The target was a SnoaL-like domain-containing protein.

Target sequence: MTQSNDTLFREFVEAFNTKDADRLAPYLHPDVVFHAYGDERVRGLDAVLDVWRGVFGTFAEIRFATVHQAVDGDVVIAEQVHGLGLPGRPVASVMNMAIYEIRDGRIAAWRDYTNPQYASTLVSG

Starting nanobody (VHH), numbered sequentially along the chain: QLQLVESGGGLVQAGGSMRLSCAASRNIDNYAMGWHRQAPGKQRELVAKIVGDITTYADSVKGRFTISRDNTKNTVYLQMNSLKVEDTAVYYCAAVSLVSFGRYWGQGTQVTVSS

All structures and changes in binding described here were computed, not measured.

The first variant combined L98N and R103K in CDR3 and was predicted to impair binding relative to the starting design, which remained the reference. Binder L98 had rested against target F59, and binder R103 against target G54. The variant could not be placed reliably on the target. Asparagine was plausibly a poor partner for an aromatic ring, but the effects of the two mutations were not separated.

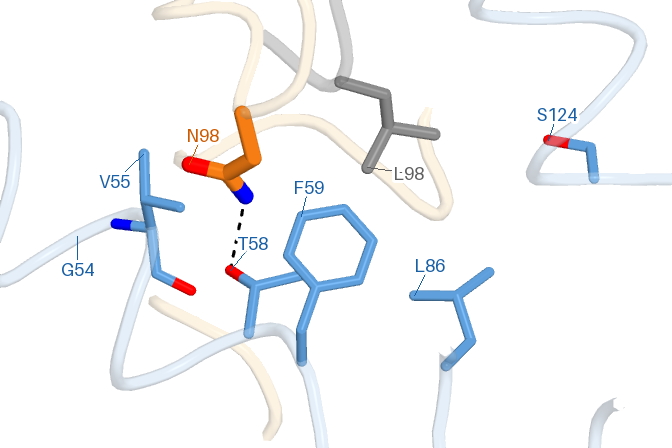
L98N near target F59, T58 and L86, with the old side chain in gray, the new one in orange and target residues in blue. The close-ups each come from a single predicted structure, whose polar contacts are dashed; the text goes by what most predictions agree on, which may be fewer bonds.

G52V, in CDR2, was expected to enhance affinity and became part of the reference. The glycine had no consistent contact, and the valine only grazed target L86. Nearby, however, binder V51 gained contacts with target T58 and P87, and binder L98 with target L86. The benefit may therefore have been indirect, with a less flexible CDR2 seating other side chains more closely.

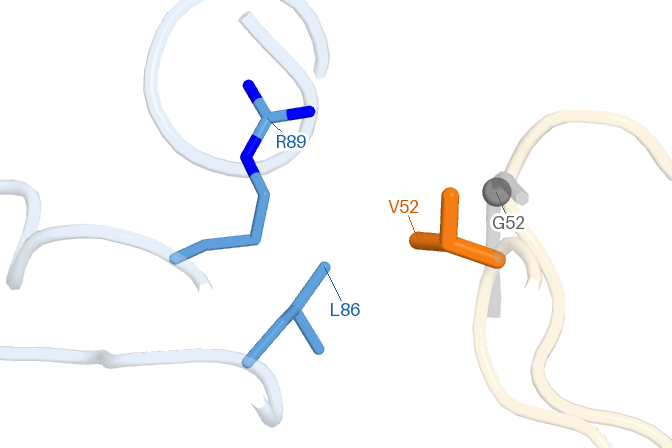
G52V beside target L86 and R89.

The CDR3 mutation V96I was inferior by the score and was not kept. Valine had packed against both G54 and V55 in a target helix, whereas isoleucine reached only G54. Binder N30 gained contacts with target S120 and S124, but binder V51 lost target P87 and binder R103 lost target G54. A larger β-branched side chain apparently fitted this helix less well.

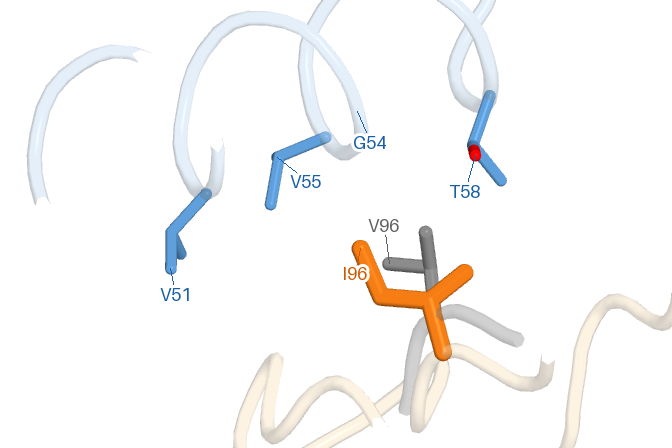
V96I with target V51, G54, V55 and T58.

Together, V99A and S100T in CDR3 were predicted to be very harmful, and the reference stood. Binder V99 had covered target A119 and S120, while binder S100 hydrogen-bonded to target D39. No dependable model of the new complex emerged. Alanine would offer the target helix less nonpolar surface, although this variant alone could not assign the loss to either mutation.

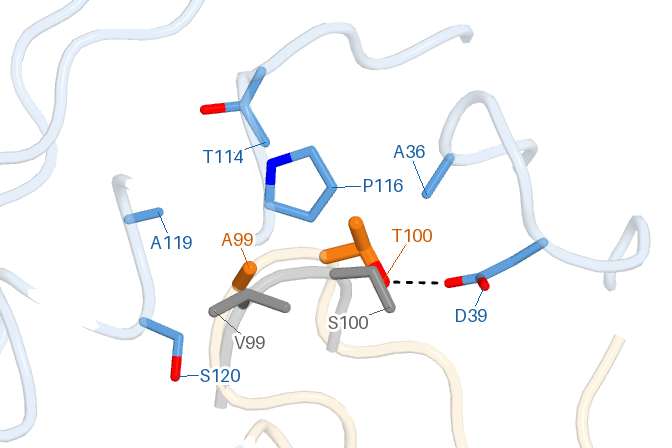
V99A and S100T near target D39, P116, A119 and S120.

On its own, S100T was predicted to improve binding, and it was carried forward. Threonine retained the hydrogen bond to target D39 and also packed against that residue, presumably through its extra methyl group. This pointed to V99A, alone or in combination, as the source of the preceding loss.

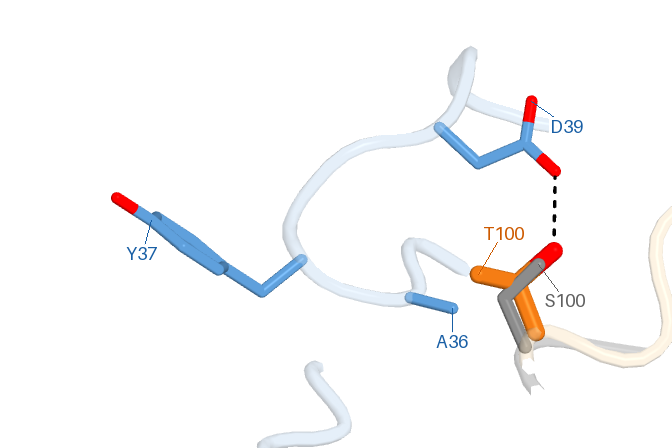
S100T beside target A36, Y37 and D39.

The CDR3 pair V96Q and F101W was superior by the score, and both mutations entered the reference. Glutamine preserved the packing on target G54 and V55 and added a hydrogen bond to the V55 backbone. Tryptophan kept the phenylalanine's contacts with target W52, V55, F59 and L84 and extended to F34, suggesting that it filled this hydrophobic pocket more fully. Target P116 passed from binder V99 to binder T100, and binder A32 lost its packing on target T58. Either mutation, or both, could have supplied the gain.

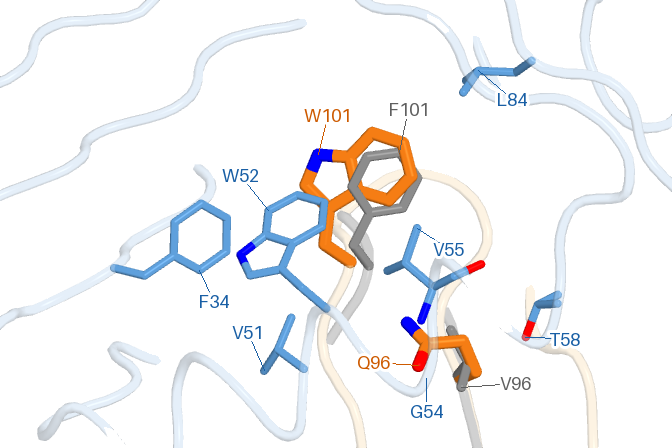
F101W and V96Q among target F34, W52, G54, V55 and L84.

A variant carrying T100N and G102S in CDR3 was expected to reduce affinity sharply and was discarded. Asparagine still hydrogen-bonded to target D39 but lacked the threonine's packing on D39 and P116. Serine formed its own hydrogen bond to D39, which the glycine had only brushed. Binder V99 regained target P116, and binder V51 lost target P87. The added polar contact evidently did not offset the costs of the pair.

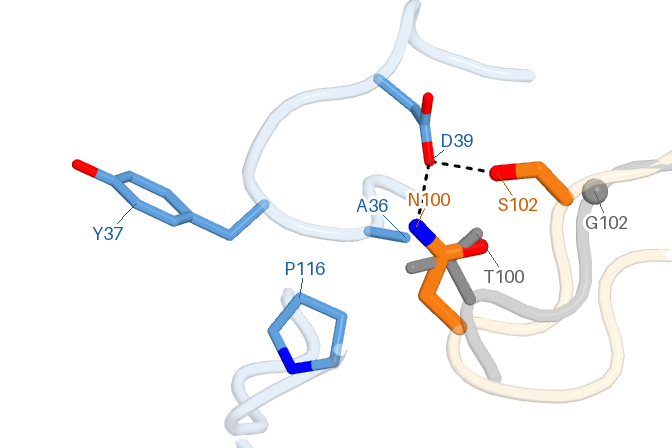
T100N and G102S with target A36, Y37, D39 and P116.

Introducing W101E and G102K into CDR3 gave a variant far inferior by the score, so the reference was unchanged. Binder W101 had occupied the hydrophobic pocket, with binder G102 at the edge of target D39. The variant's binding mode was too uncertain to interpret. Exchanging a buried indole for a carboxylate would probably be costly, but the lysine may also have contributed.

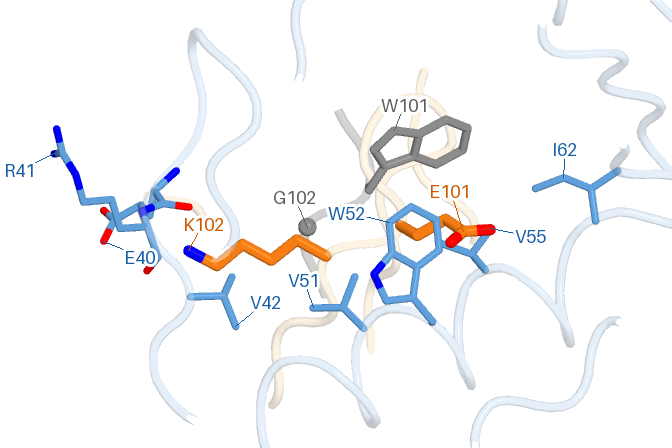
W101E and G102K, laid onto the reference pose, with target E40, V51, W52 and V55.

Q96Y, in CDR3, was predicted to impair binding severely and was rejected. Glutamine had lain along target G54 and V55 and bonded to the helix backbone, whereas the tyrosine variant yielded no trustworthy placement. Taken with V96I, this suggested that the site tolerated a small or slender, flexible side chain better than added rigid bulk.

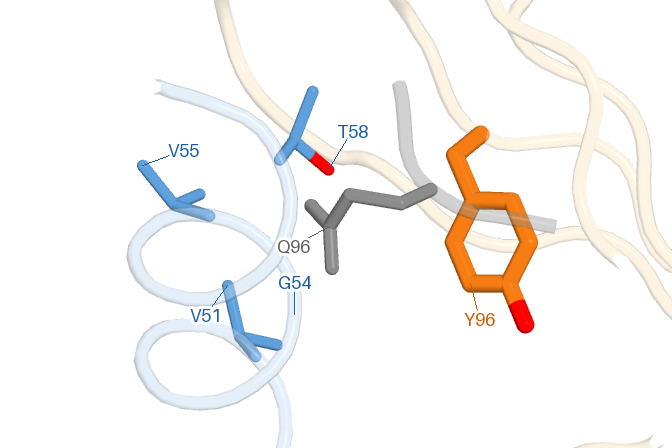
Q96Y near target V51, G54, V55 and T58.

The CDR3 mutation T100H was predicted to be harmful, and threonine was retained. Histidine still packed against target D39 and P116 but made no hydrogen bond to D39. Packing alone thus seemed insufficient to replace a hydroxyl directed at this acidic loop residue.

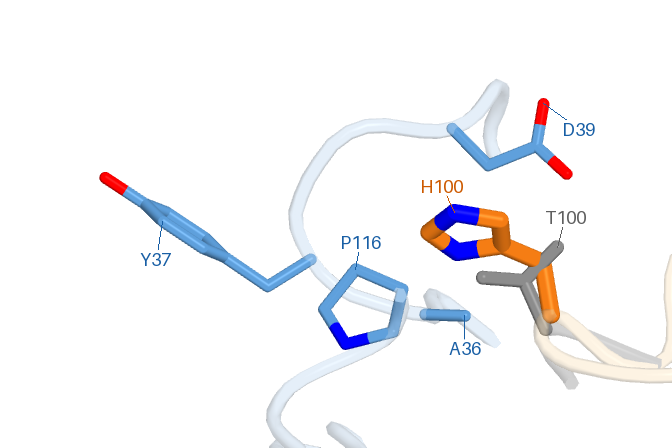
T100H beside target A36, Y37, D39 and P116.

G102S alone was expected to reduce affinity greatly and was not adopted. Serine again turned a marginal contact with target D39 into a hydrogen bond. Although binder V99 gained target P116, binder V51, L98 and T100 lost their packing on target P87, L86 and P116, respectively. Glycine allows backbone angles that other residues disfavor, and CDR3 may have needed that freedom to settle against the target.

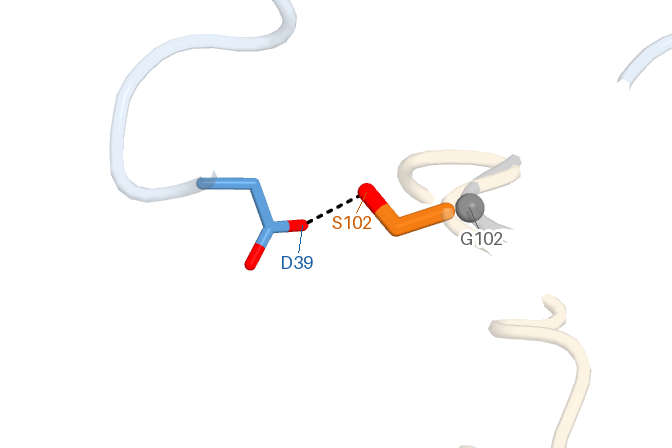
G102S next to target D39.

In CDR1, A32Q was inferior by the score and was set aside. Alanine had scarcely reached target T58, whereas glutamine packed against it and formed a hydrogen bond. Binder N30, V52 and V99 gained packing on target S120, S124 and P116, respectively, but binder V51 lost target T58 and P87, and binder L98 lost target L86. The longer side chain may have displaced contacts more useful than those it created.

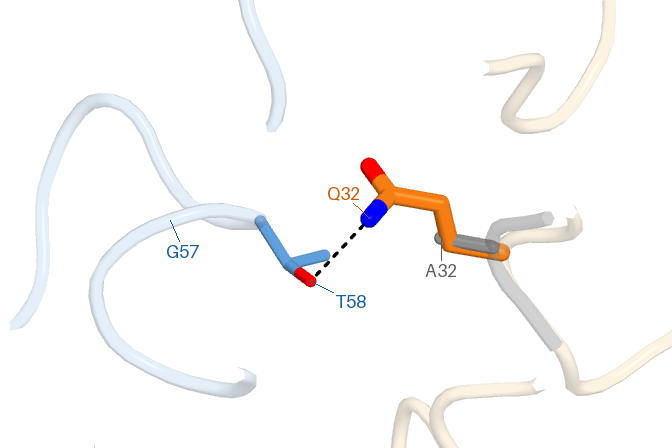
A32Q with target G57 and T58.

V99W, in CDR3, was predicted to be strongly harmful, leaving the reference as it was. Valine had contacted target A119 and S120, while tryptophan spread across F59, P116, S120 and V123. Binder W101 gained a hydrogen bond to target D112, but binder N30 lost its bond to target S120 and binder T100 its packing on target P116. Despite its broader reach, the indole probably disturbed the fit of its neighbors.

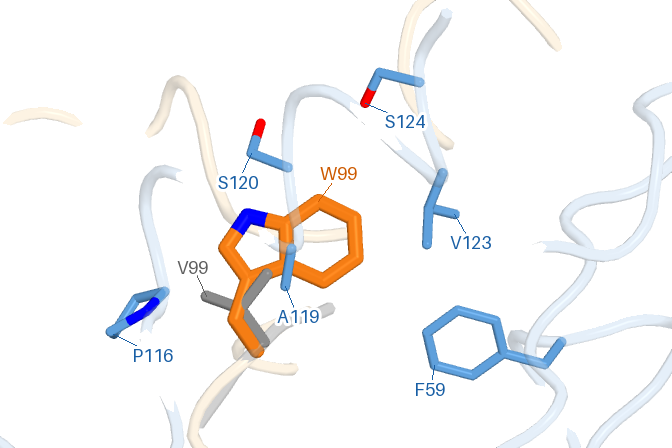
V99W among target F59, P116, A119, S120 and V123.

The CDR1 mutation R26K was predicted to be harmless but offered no advantage, and it was not carried forward. Neither arginine nor lysine engaged the target consistently, so an exchange that preserved the charge presumably had little to disrupt.

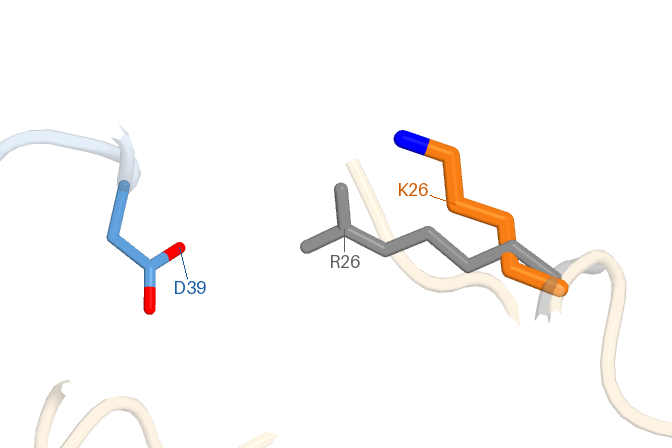
R26K shown with target D39.

With V51L in the binder's CDR2, affinity was expected to be much reduced, and valine was kept. Valine had touched target T58, L86 and P87, whereas leucine met only L86. Binder L98 also lost target L86, although binder V99 gained target P116 and binder W101 bonded to target D112. Since both side chains are hydrophobic, the difference likely lay in size and shape.

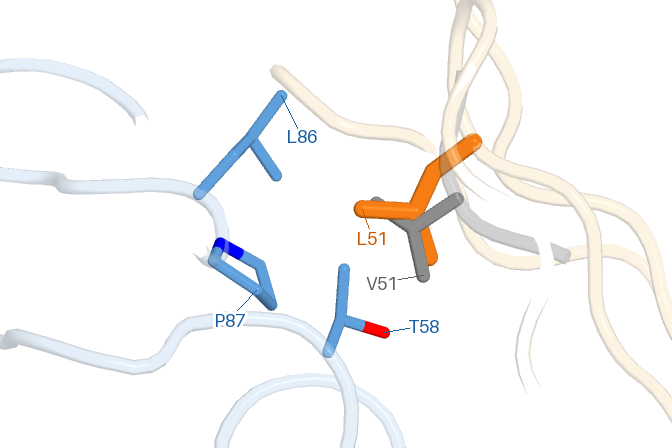
Binder V51L beside target T58, L86 and P87.

Combining I54L in CDR2 with T100D in CDR3 was predicted to impair binding markedly, and neither was retained. Leucine packed on target P87 as isoleucine had. Aspartate gave up the threonine's hydrogen bond and packing and placed a negative charge close to target D39. New contacts from binder R103 and W105 to target D50 did not compensate. Charge repulsion was the likelier cause, though I54L was not tested separately.

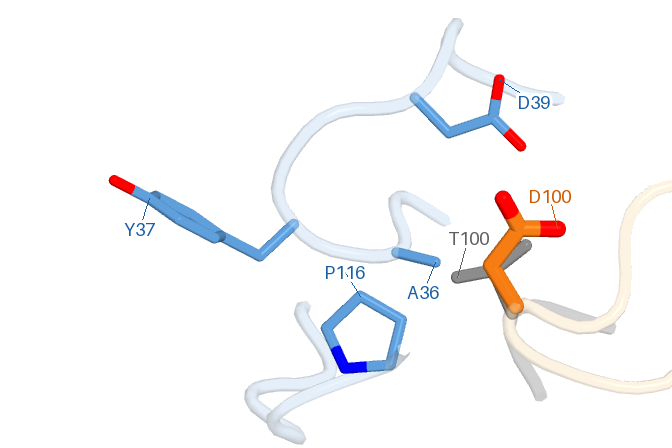
T100D near target A36, Y37, D39 and P116.

As a single CDR3 mutation, T100N was far inferior by the score and was dropped. In place of the threonine's hydrogen bond and packing, asparagine made only glancing contact with target A36, D39 and P116. Binder R103 gained a bond to the target D50 backbone, while binder V51 lost target L86. Asparagine lacked close packing in both variants that contained it, suggesting that its amide fitted this loop poorly.

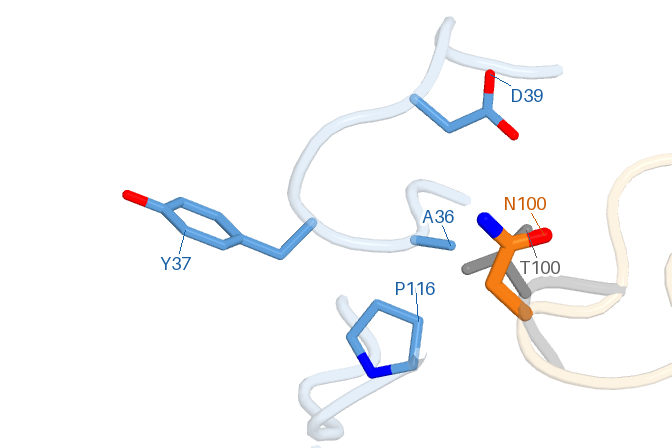
T100N with target A36, Y37, D39 and P116.

The best design overall carried G52V, V96Q, S100T and F101W. It was far superior to the starting nanobody by the score, and its interface was modelled with moderate confidence.

Final sequence: QLQLVESGGGLVQAGGSMRLSCAASRNIDNYAMGWHRQAPGKQRELVAKIVVDITTYADSVKGRFTISRDNTKNTVYLQMNSLKVEDTAVYYCAAQSLVTWGRYWGQGTQVTVSS

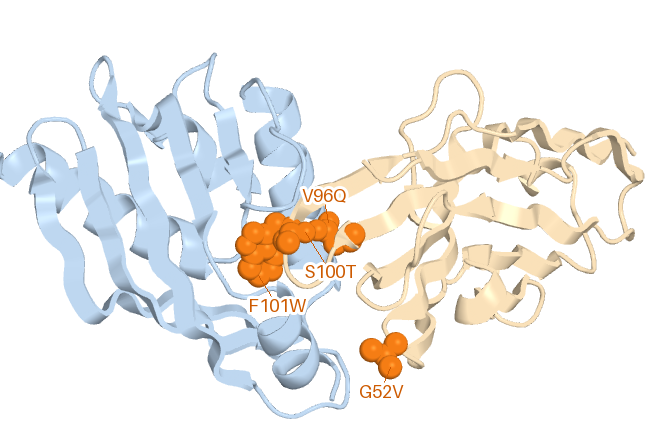
The final complex, with the target in pale blue, the binder in pale orange and side chains that differ from the start as orange spheres.

The predictions favored an interface carried mainly by CDR3. At binder position 101, a large aromatic side chain occupied the pocket formed by target F34, W52, V55, F59 and L84. Tryptophan there was favored jointly with glutamine at 96, which bonded to the target V55 backbone. Position 100 was best served by a small hydroxyl-bearing residue, preferably threonine, that could both bond to and pack against target D39. Valine was preferred at 99, against target A119 and S120, and glycine at 102, while binder L98 supplied nonpolar contact with target F59 and L86.

In CDR2, the predictions favored compact valines at 51 and 52, near the target loop containing L86 and P87. Polar contacts completed the modelled interface, including binder N30 with target S120, binder K49 with the target G57 backbone, binder Y104 with target D39, and binder R103 and W105 with target D50, although none was tested in isolation.

The predictions disfavored isoleucine or tyrosine at binder position 96 and larger side chains at 32, 51, 99 and 102. They also went against histidine or asparagine at 100, and against variants that put an acidic residue beside target D39 or in the hydrophobic pocket. An extra hydrogen bond was generally not expected to help when it came at the expense of the surrounding packing.